Mutating a nanobody against an Hsp20/alpha crystallin family protein

One isoleucine stands out at this site: it lies on a target strand that pairs with the nanobody's CDR2, and it offers both its backbone and its greasy side chain to the binder. The target is an Hsp20/alpha crystallin family protein from a Blastocatellia bacterium. All structures and binding changes here are computed, and none has been checked by measurement.

Target sequence: MAERRDLLWLLLRGERASEATWSPAADVYRTPYGWLVKVELAGVNPEEVEISLEGADLYIRGVRRDMELGECLECYQMELVYSRFERIVSFPRIPNPRRIETDYLNGLLIIRLVCEGEERRGWR

Starting nanobody: QVQLVQSGGGLVQAGGSLRLSCAASVRTSSINGMGWYRQAPGKQRELVADISKYAIKVYADSGKGRFTISRDNAKNTVYLQMNRLKPEDTAVYYCHAISSGPDGEDAWGQGTQVTVSS

Backbone model:
Amino acid sequence: MAERRDLLWLLLRGERASEATWSPAADVYRTPYGWLVKVELAGVNPEEVEISLEGADLYIRGVRRDMELGECLECYQMELVYSRFERIVSFPRIPNPRRIETDYLNGLLIIRLVCEGEERRGWR
Amino acid sequence: QVQLVQSGGGLVQAGGSLRLSCAASVRTSSINGMGWYRQAPGKQRELVADISKYAIKVYADSGKGRFTISRDNAKNTVYLQMNRLKPEDTAVYYCHAISSGPDGEDAWGQGTQVTVSS
């Protein structure tokens, strides 16, 4: 990376000394219409997800709540993170999308930044 | 065909608040995405906020931390709460929806003027 953007540094900042936060994994794809982002949000209620586009930075925020099953006697091993989360995805330039479409499927948040829309059929 | 009827808007001093409403002719839960765009004089129409059928909320940069989108499915209505308004927020605000299904077409509300005086 030419900018030396240290992924470890971003992870440490995301997990902030003042608050424990989860930073979900994300894939970013260039597409013919613009961008597609996939975010691993298994167990997250999509109604509690908020997305903001601020310049070239896409912010994905929410909370993953622990499911209370009522049948458990004691905790034996606990590895899942149940906390507020924030993921920042930075684009190489300001995308200026005409619209942002979202979908939630199989625990994945799918975000489409549509920079070239359906007017494309009539657009030169 | 989805029809969108807007209400709210008007003149407000900087720092004030407004709430925009948009009622849809179909159940809002069956609409792929519904939200708000704005167009200032001499500028392109731009996204302000959107709420998907999964209730995922999307916000554009200009209103960050000041605008809140919400949906009331019982009333088939989407709201934009705008707080701490600035003169730069002056624009015509349009409700927008994309209907579900293979013929998912855009629908636009009539537009409402928001004017923020300094």
């Amino acid at each position: 990376m030419a900018e030396r953007r240290d992924l470890l540094w971003l992870l440490l900042r995301g997990e902030r000394a003042s608050e424990a936060t989860w930073s979900p994994a994300a894939d970013v794809y260039r597409t013919p219409y613009g961008w597609l982002v996939k975010v691993e949000l298994a167990g997250v209620n999509p109604e509690e997800v908020e997305i903001s586009l601020e310049g070239a930075d896409l912010y994905i925020r929410g909370v993953r709540r622990d499911m209370e099953l009522g049948e458990c006697l004691e905790c034996y091993q606990m590895e899942l993170v149940y906390s507020r989360f924030e993921r920042i995805v930075s684009f190489p330039r300001i995308p200026n999308p005409r619209r942002i479409e979202t979908d939630y499927l199989n625990g994945l948040l799918i975000i489409r930044l549509v920079c070239e829309g359906e007017e494309r059929r009539g657009w030169r | 065909q989805v029809q969108l009827v807007q209400s709210g808007g008007g003149l407000v001093q900087a720092g004030g608040s407004l709430r925009l409403s948009c009622a849809a002719s179909v159940r809002t839960s069956s609409i792929n995405g519904m939200g708000w765009y704005r167009q200032a004089p001499g500028k392109q129409r731009e996204l302000v906020a959107d709420i998907s059928k999964y209730a995922i909320k999307v916000y554009a940069d200009s209103g960050k931390g000041r605008f809140t989108i919400s949906r009331d499915n019982a009333k088939n209505t989407v709201y934009l709460q705008m707080n701490r308004l600035k003169p730069e927020d002056t624009a015509v605000y349009y409700c927008h929806a994309i209907s579900s299904g293979p013929d998912g077409e855009d629908a636009w509300g009539q537009g409402t003027q928001v004017t923020v005086s300094s």

Numbering runs sequentially along each chain, with no antibody scheme. That isoleucine is the target's I51. Binder K57 and Y59 make backbone hydrogen bonds with target V49, I51 and L53, while binder I56 and V58 pack against I51 and its neighbours. Each round mutates the running best, initially this nanobody.

Round 1 is Y54A, in CDR2, and computed binding is essentially unchanged. The tyrosine packs on target P46 and D103 and hydrogen bonds to D103, whereas alanine only grazes that area. Binder S52 and I56 pick up extra packing, which may compensate. The ring looks dispensable, but the running best keeps it.

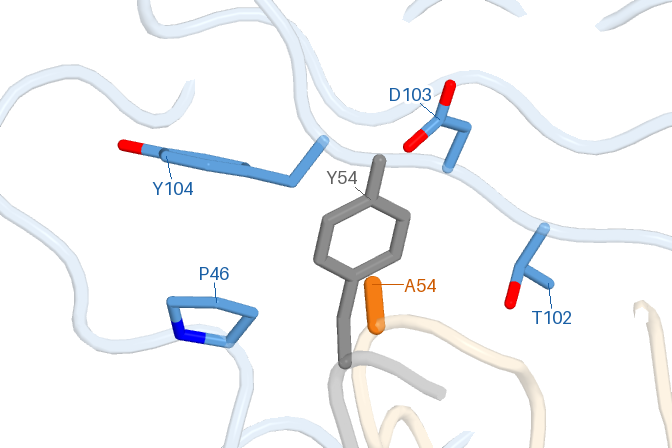
Y54A near target P46, D103 and Y104, with the old side chain gray, the new one orange and target residues blue. In every panel, a dashed line is a polar contact in that particular model; the text follows the consensus of the predictions, so the two can differ.

Round 2, I56Q/V58I, gives a predicted loss. Binder I56 normally rests on target P46, V49, I51 and T102, and V58 on target I51 and I100. The variant has no reliable pose. A polar amide plausibly suits this mostly hydrophobic patch poorly, though the extra bulk at 58 could also matter.

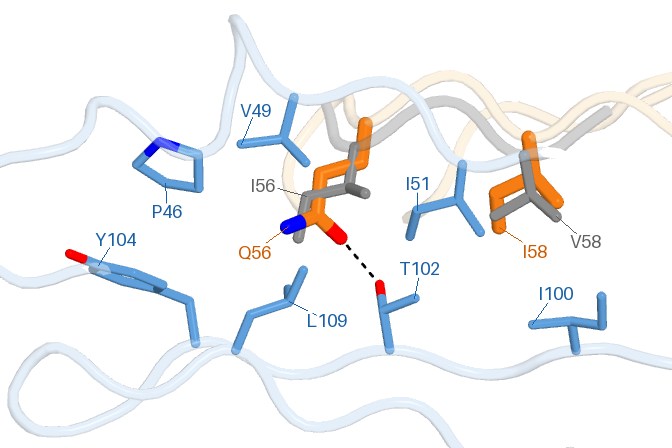
I56Q/V58I with target P46, V49, I51 and I100.

With S52F/I56P in round 3, computed binding goes down sharply, and the complex cannot be modelled with confidence. Phenylalanine cannot make the hydrogen bond from binder S52 to target T102, and proline constrains the backbone just before the paired strand. Either could be responsible.

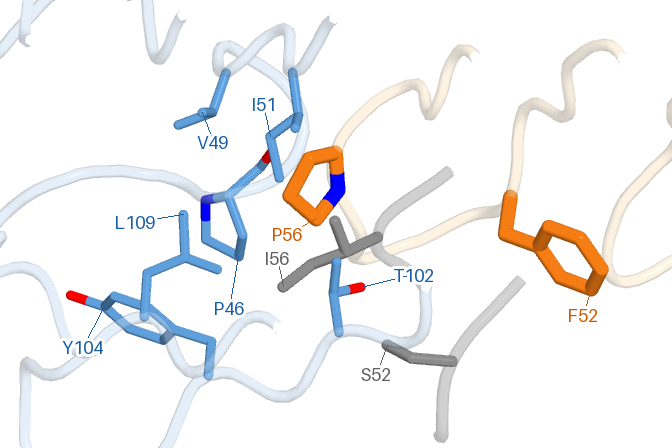
S52F/I56P near target P46, I51 and T102.

Round 4 tries I56L/V58P, which is expected to be a much weaker binder. Both side chains remain hydrophobic, yet no dependable pose emerges. Proline at 58 likely distorts the stretch between the residues that pair with the target's backbone, so leucine cannot be judged separately.

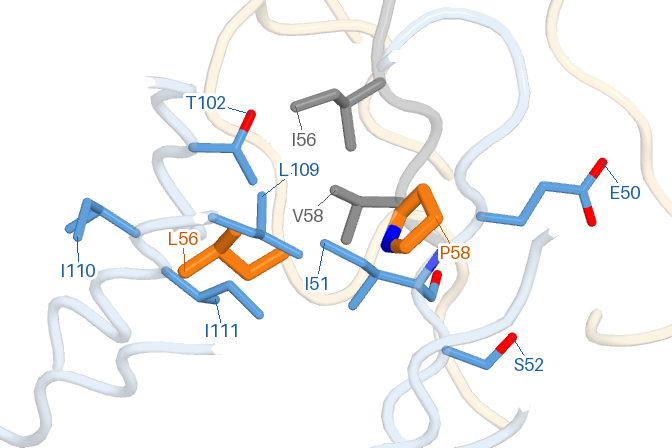
I56L/V58P laid onto the earlier pose, near target E50, I51 and T102.

S52R, alone in round 5, underperforms badly in silico. The small serine hydrogen bonds to target T102, while the arginine variant has no convincing placement. I infer that there is little room here, which would also fit the phenylalanine result.

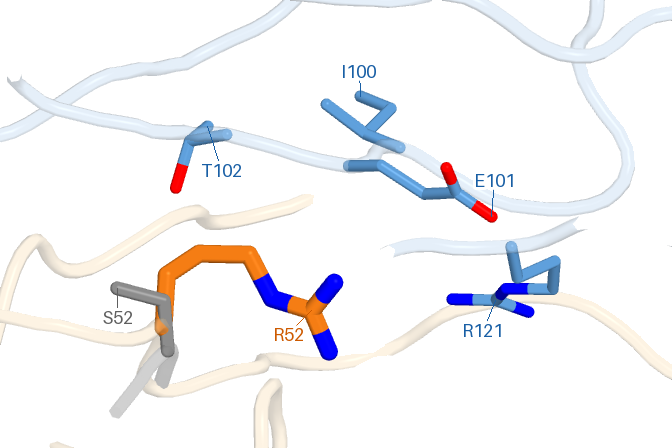
S52R beside target I100, E101, T102 and R121.

Round 6 is V58K, a large predicted loss. Valine, which favors strands, packs on target I51 and I100. The pose becomes uncertain with lysine, probably because a long, charged side chain is a poor substitute against two isoleucines.

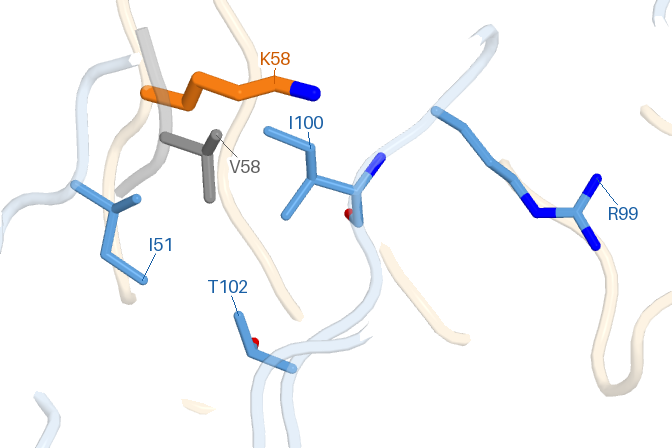
V58K with target I51, R99 and I100.

In round 7, Y59W/G104S, computed binding goes down. Tryptophan preserves the backbone hydrogen bonds to target I51 and L53, but packs on the target's S52 where tyrosine packs on E50. Binder position 104, in CDR3, makes no lasting contact either way. The shifted ring may be the cost, although an indirect effect of the serine is possible.

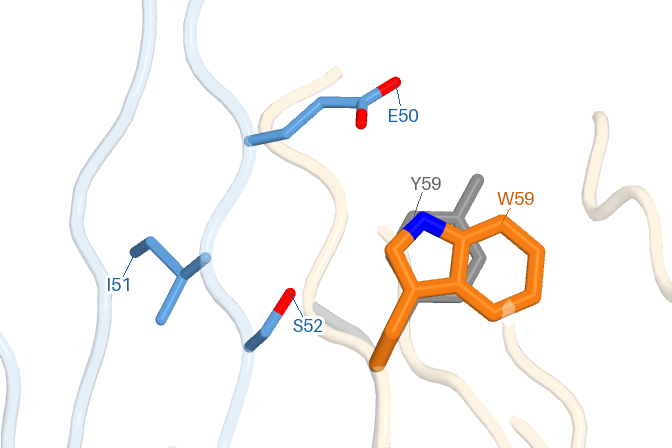
Y59W next to target E50, I51 and S52.

Round 8 brings I56D/Y59Q, expected to bind far more weakly, with no trustworthy pose. Aspartate would bring a charge to the patch around target V49 and I51, and glutamine removes the ring that lies on target E50. Both are plausible penalties.

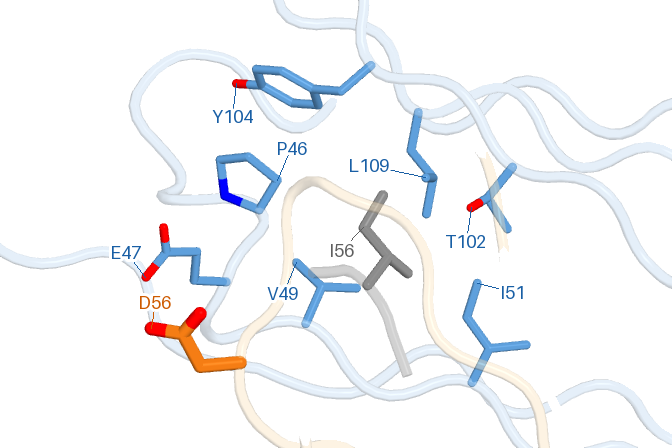
I56D laid onto the earlier pose, near target P46, V49 and I51.

I56V, in round 9, underperforms in silico. Valine still touches target P46, V49, I51 and T102, and even adds L109, so the contacts do not explain the drop. Perhaps being one carbon shorter leaves the packing looser. Isoleucine's exact shape seems to matter.

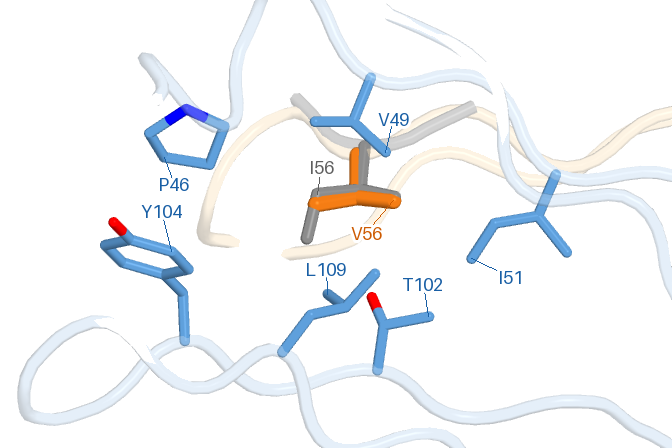
I56V among target P46, V49, I51, T102 and L109.

Round 10 pairs S52E/I56W, and the predicted loss is large. With no credible pose, I can only suggest crowding: a longer, charged residue replaces the serine at target T102, and a bulky ring replaces the isoleucine close by.

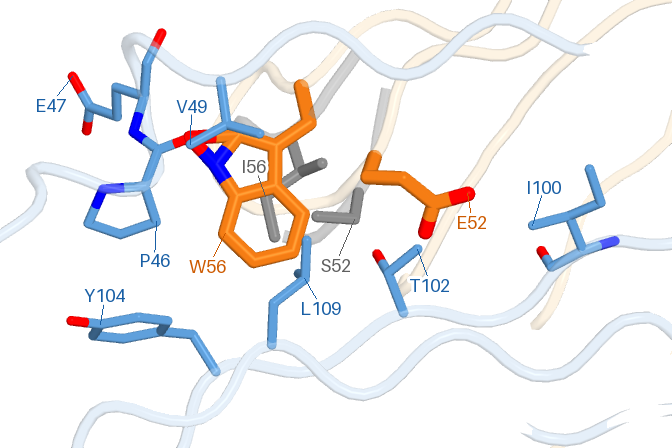
S52E/I56W near target P46, V49 and T102.

For I56V/K57F in round 11, computed binding falls steeply. I56V alone keeps its pose and this pair does not, which implicates K57F, at least in combination. The lysine's hydrogen bonds to target V49 and I51 use its backbone, so they do not explain why its side chain matters. Its positive charge may suit the nearby target E47 and E50.

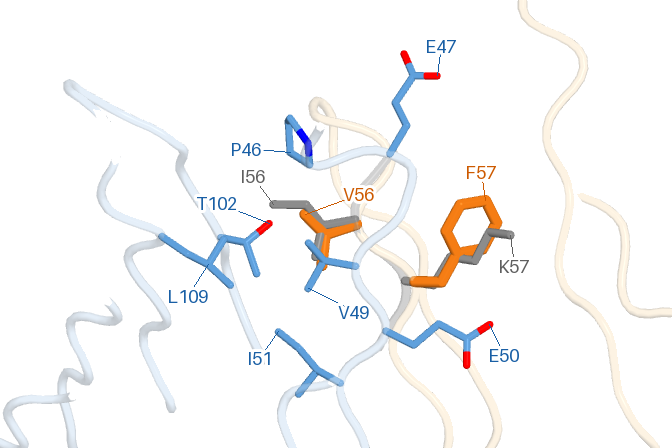
I56V/K57F with target E47, V49, E50 and I51.

Round 12 is A55S, in CDR2, and predicted binding holds about level. Serine packs on target E47 just as alanine does. Elsewhere, binder Y54 loses its hydrogen bond to target D103 and binder Y37 gains packing on target R99. The running best stays as it is.

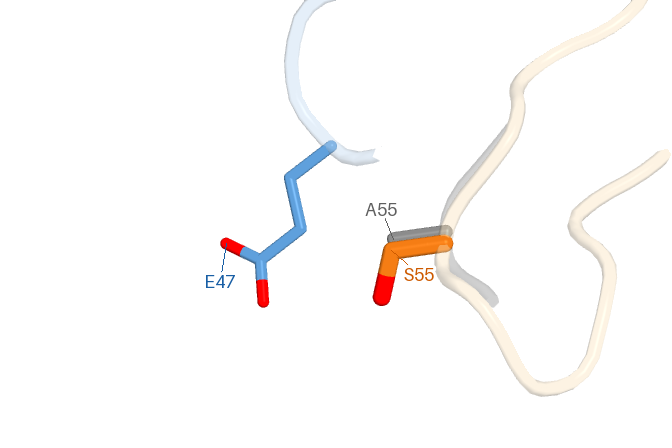
A55S beside target E47.

Y54L/Y59W, in round 13, is expected to be a weaker binder. Leucine packs on target D103 and Y104, giving up P46 and the hydrogen bond, while tryptophan again moves from target E50 to target S52. Since position 54 tolerates alanine and both tryptophan variants lose ground, Y59W is the likelier cause, though it is never tested alone.

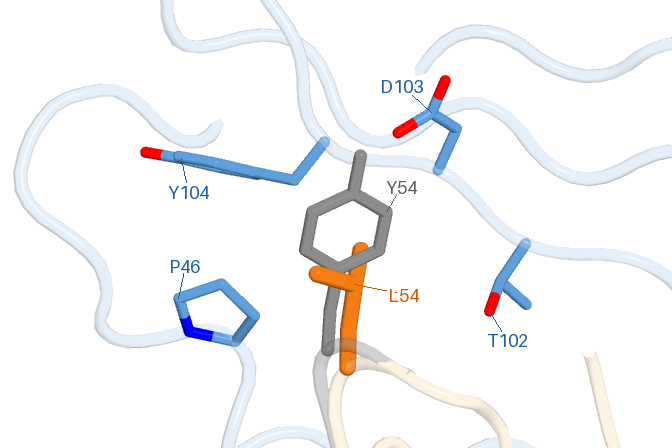
Y54L near target P46, D103 and Y104.

Round 14 is G101N, in CDR3, and computed binding goes up. Neither glycine nor asparagine steadily touches the target, so direct contacts offer no explanation. An unfavorable approach between binder D61 and target E54, both negative, disappears, perhaps through a small shift in the pose. G101N joins the running best.

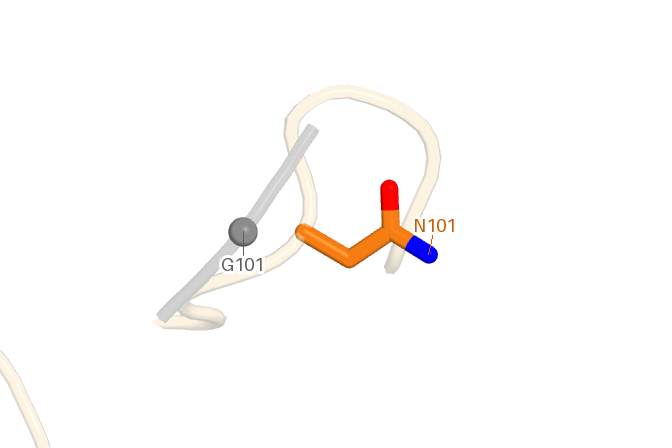
G101N, with no target residue close enough to draw.

Round 15 adds I56Y/K57L and underperforms by a wide margin in silico, leaving no reliable pose. Tyrosine may be too large for the isoleucine's spot on target V49 and I51. Leucine removes the positive charge of binder K57, which in the running best packs on target E50. Their effects cannot be separated.

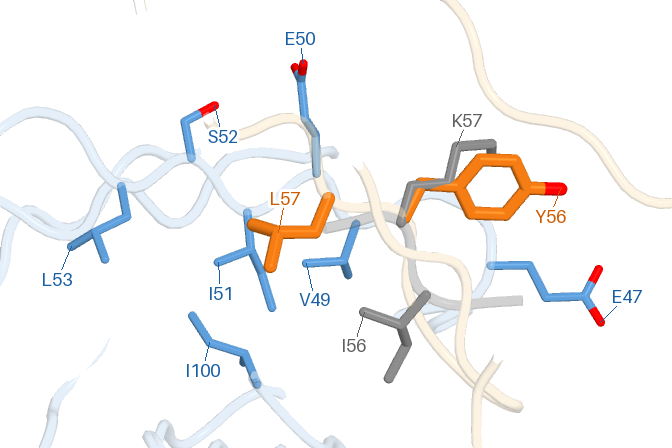
I56Y/K57L near target V49, E50 and I51.

Round 16, A55G/S100D, yields a predicted gain. Glycine only brushes target P46, E47 and V49, where alanine packs on E47, and binder position 100 in CDR3 has no steady contact before or after. Binder D61 gains a hydrogen bond to the backbone of the target's G55. Glycine may let the CDR2 turn settle better, but neither mutation can be credited alone. Both are carried forward.

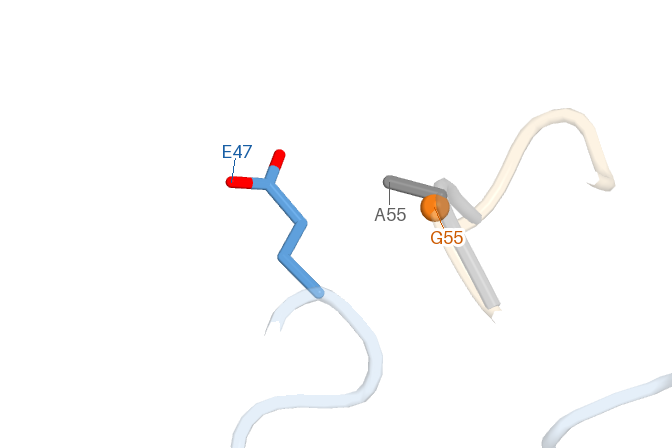
A55G beside target E47.

The overall best is A55G/S100D/G101N, expected to be a much stronger binder than the start, with a confidently modelled interface.

Final nanobody: QVQLVQSGGGLVQAGGSLRLSCAASVRTSSINGMGWYRQAPGKQRELVADISKYGIKVYADSGKGRFTISRDNAKNTVYLQMNRLKPEDTAVYYCHAISDNPDGEDAWGQGTQVTVSS

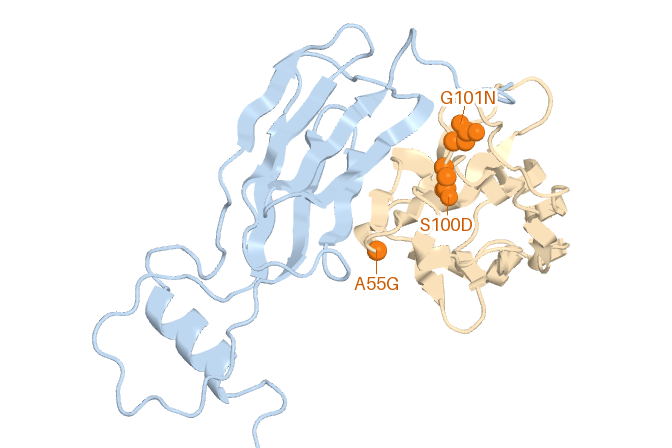
The final complex, target pale blue and binder pale orange, with side chains that differ from the start as orange spheres.

The predictions favor a binder that pairs its backbone with the target strand from V49 to L53, through binder K57 and Y59 and, in the final model, D61. They favor isoleucine at 56 and valine at 58 against the hydrophobic surface around target I51, with framework L47 also covering target I100. Lysine at 57 and tyrosine at 59 suit target E50, and framework K64 forms a salt bridge with target E54. In the final model, binder Y37 and W108 also pack on target W123.

Binder position 52 appears best left small, even though serine's hydrogen bond is absent from the final model. Avoid charge or proline at 56 and 58, resizing I56, hydrophobic replacements for K57 and probably tryptophan at 59, remembering that much of this evidence comes from paired mutations. The room for change lies at binder positions 54 and 55 and in CDR3, where the predicted gains come from mutations that make little or no contact themselves.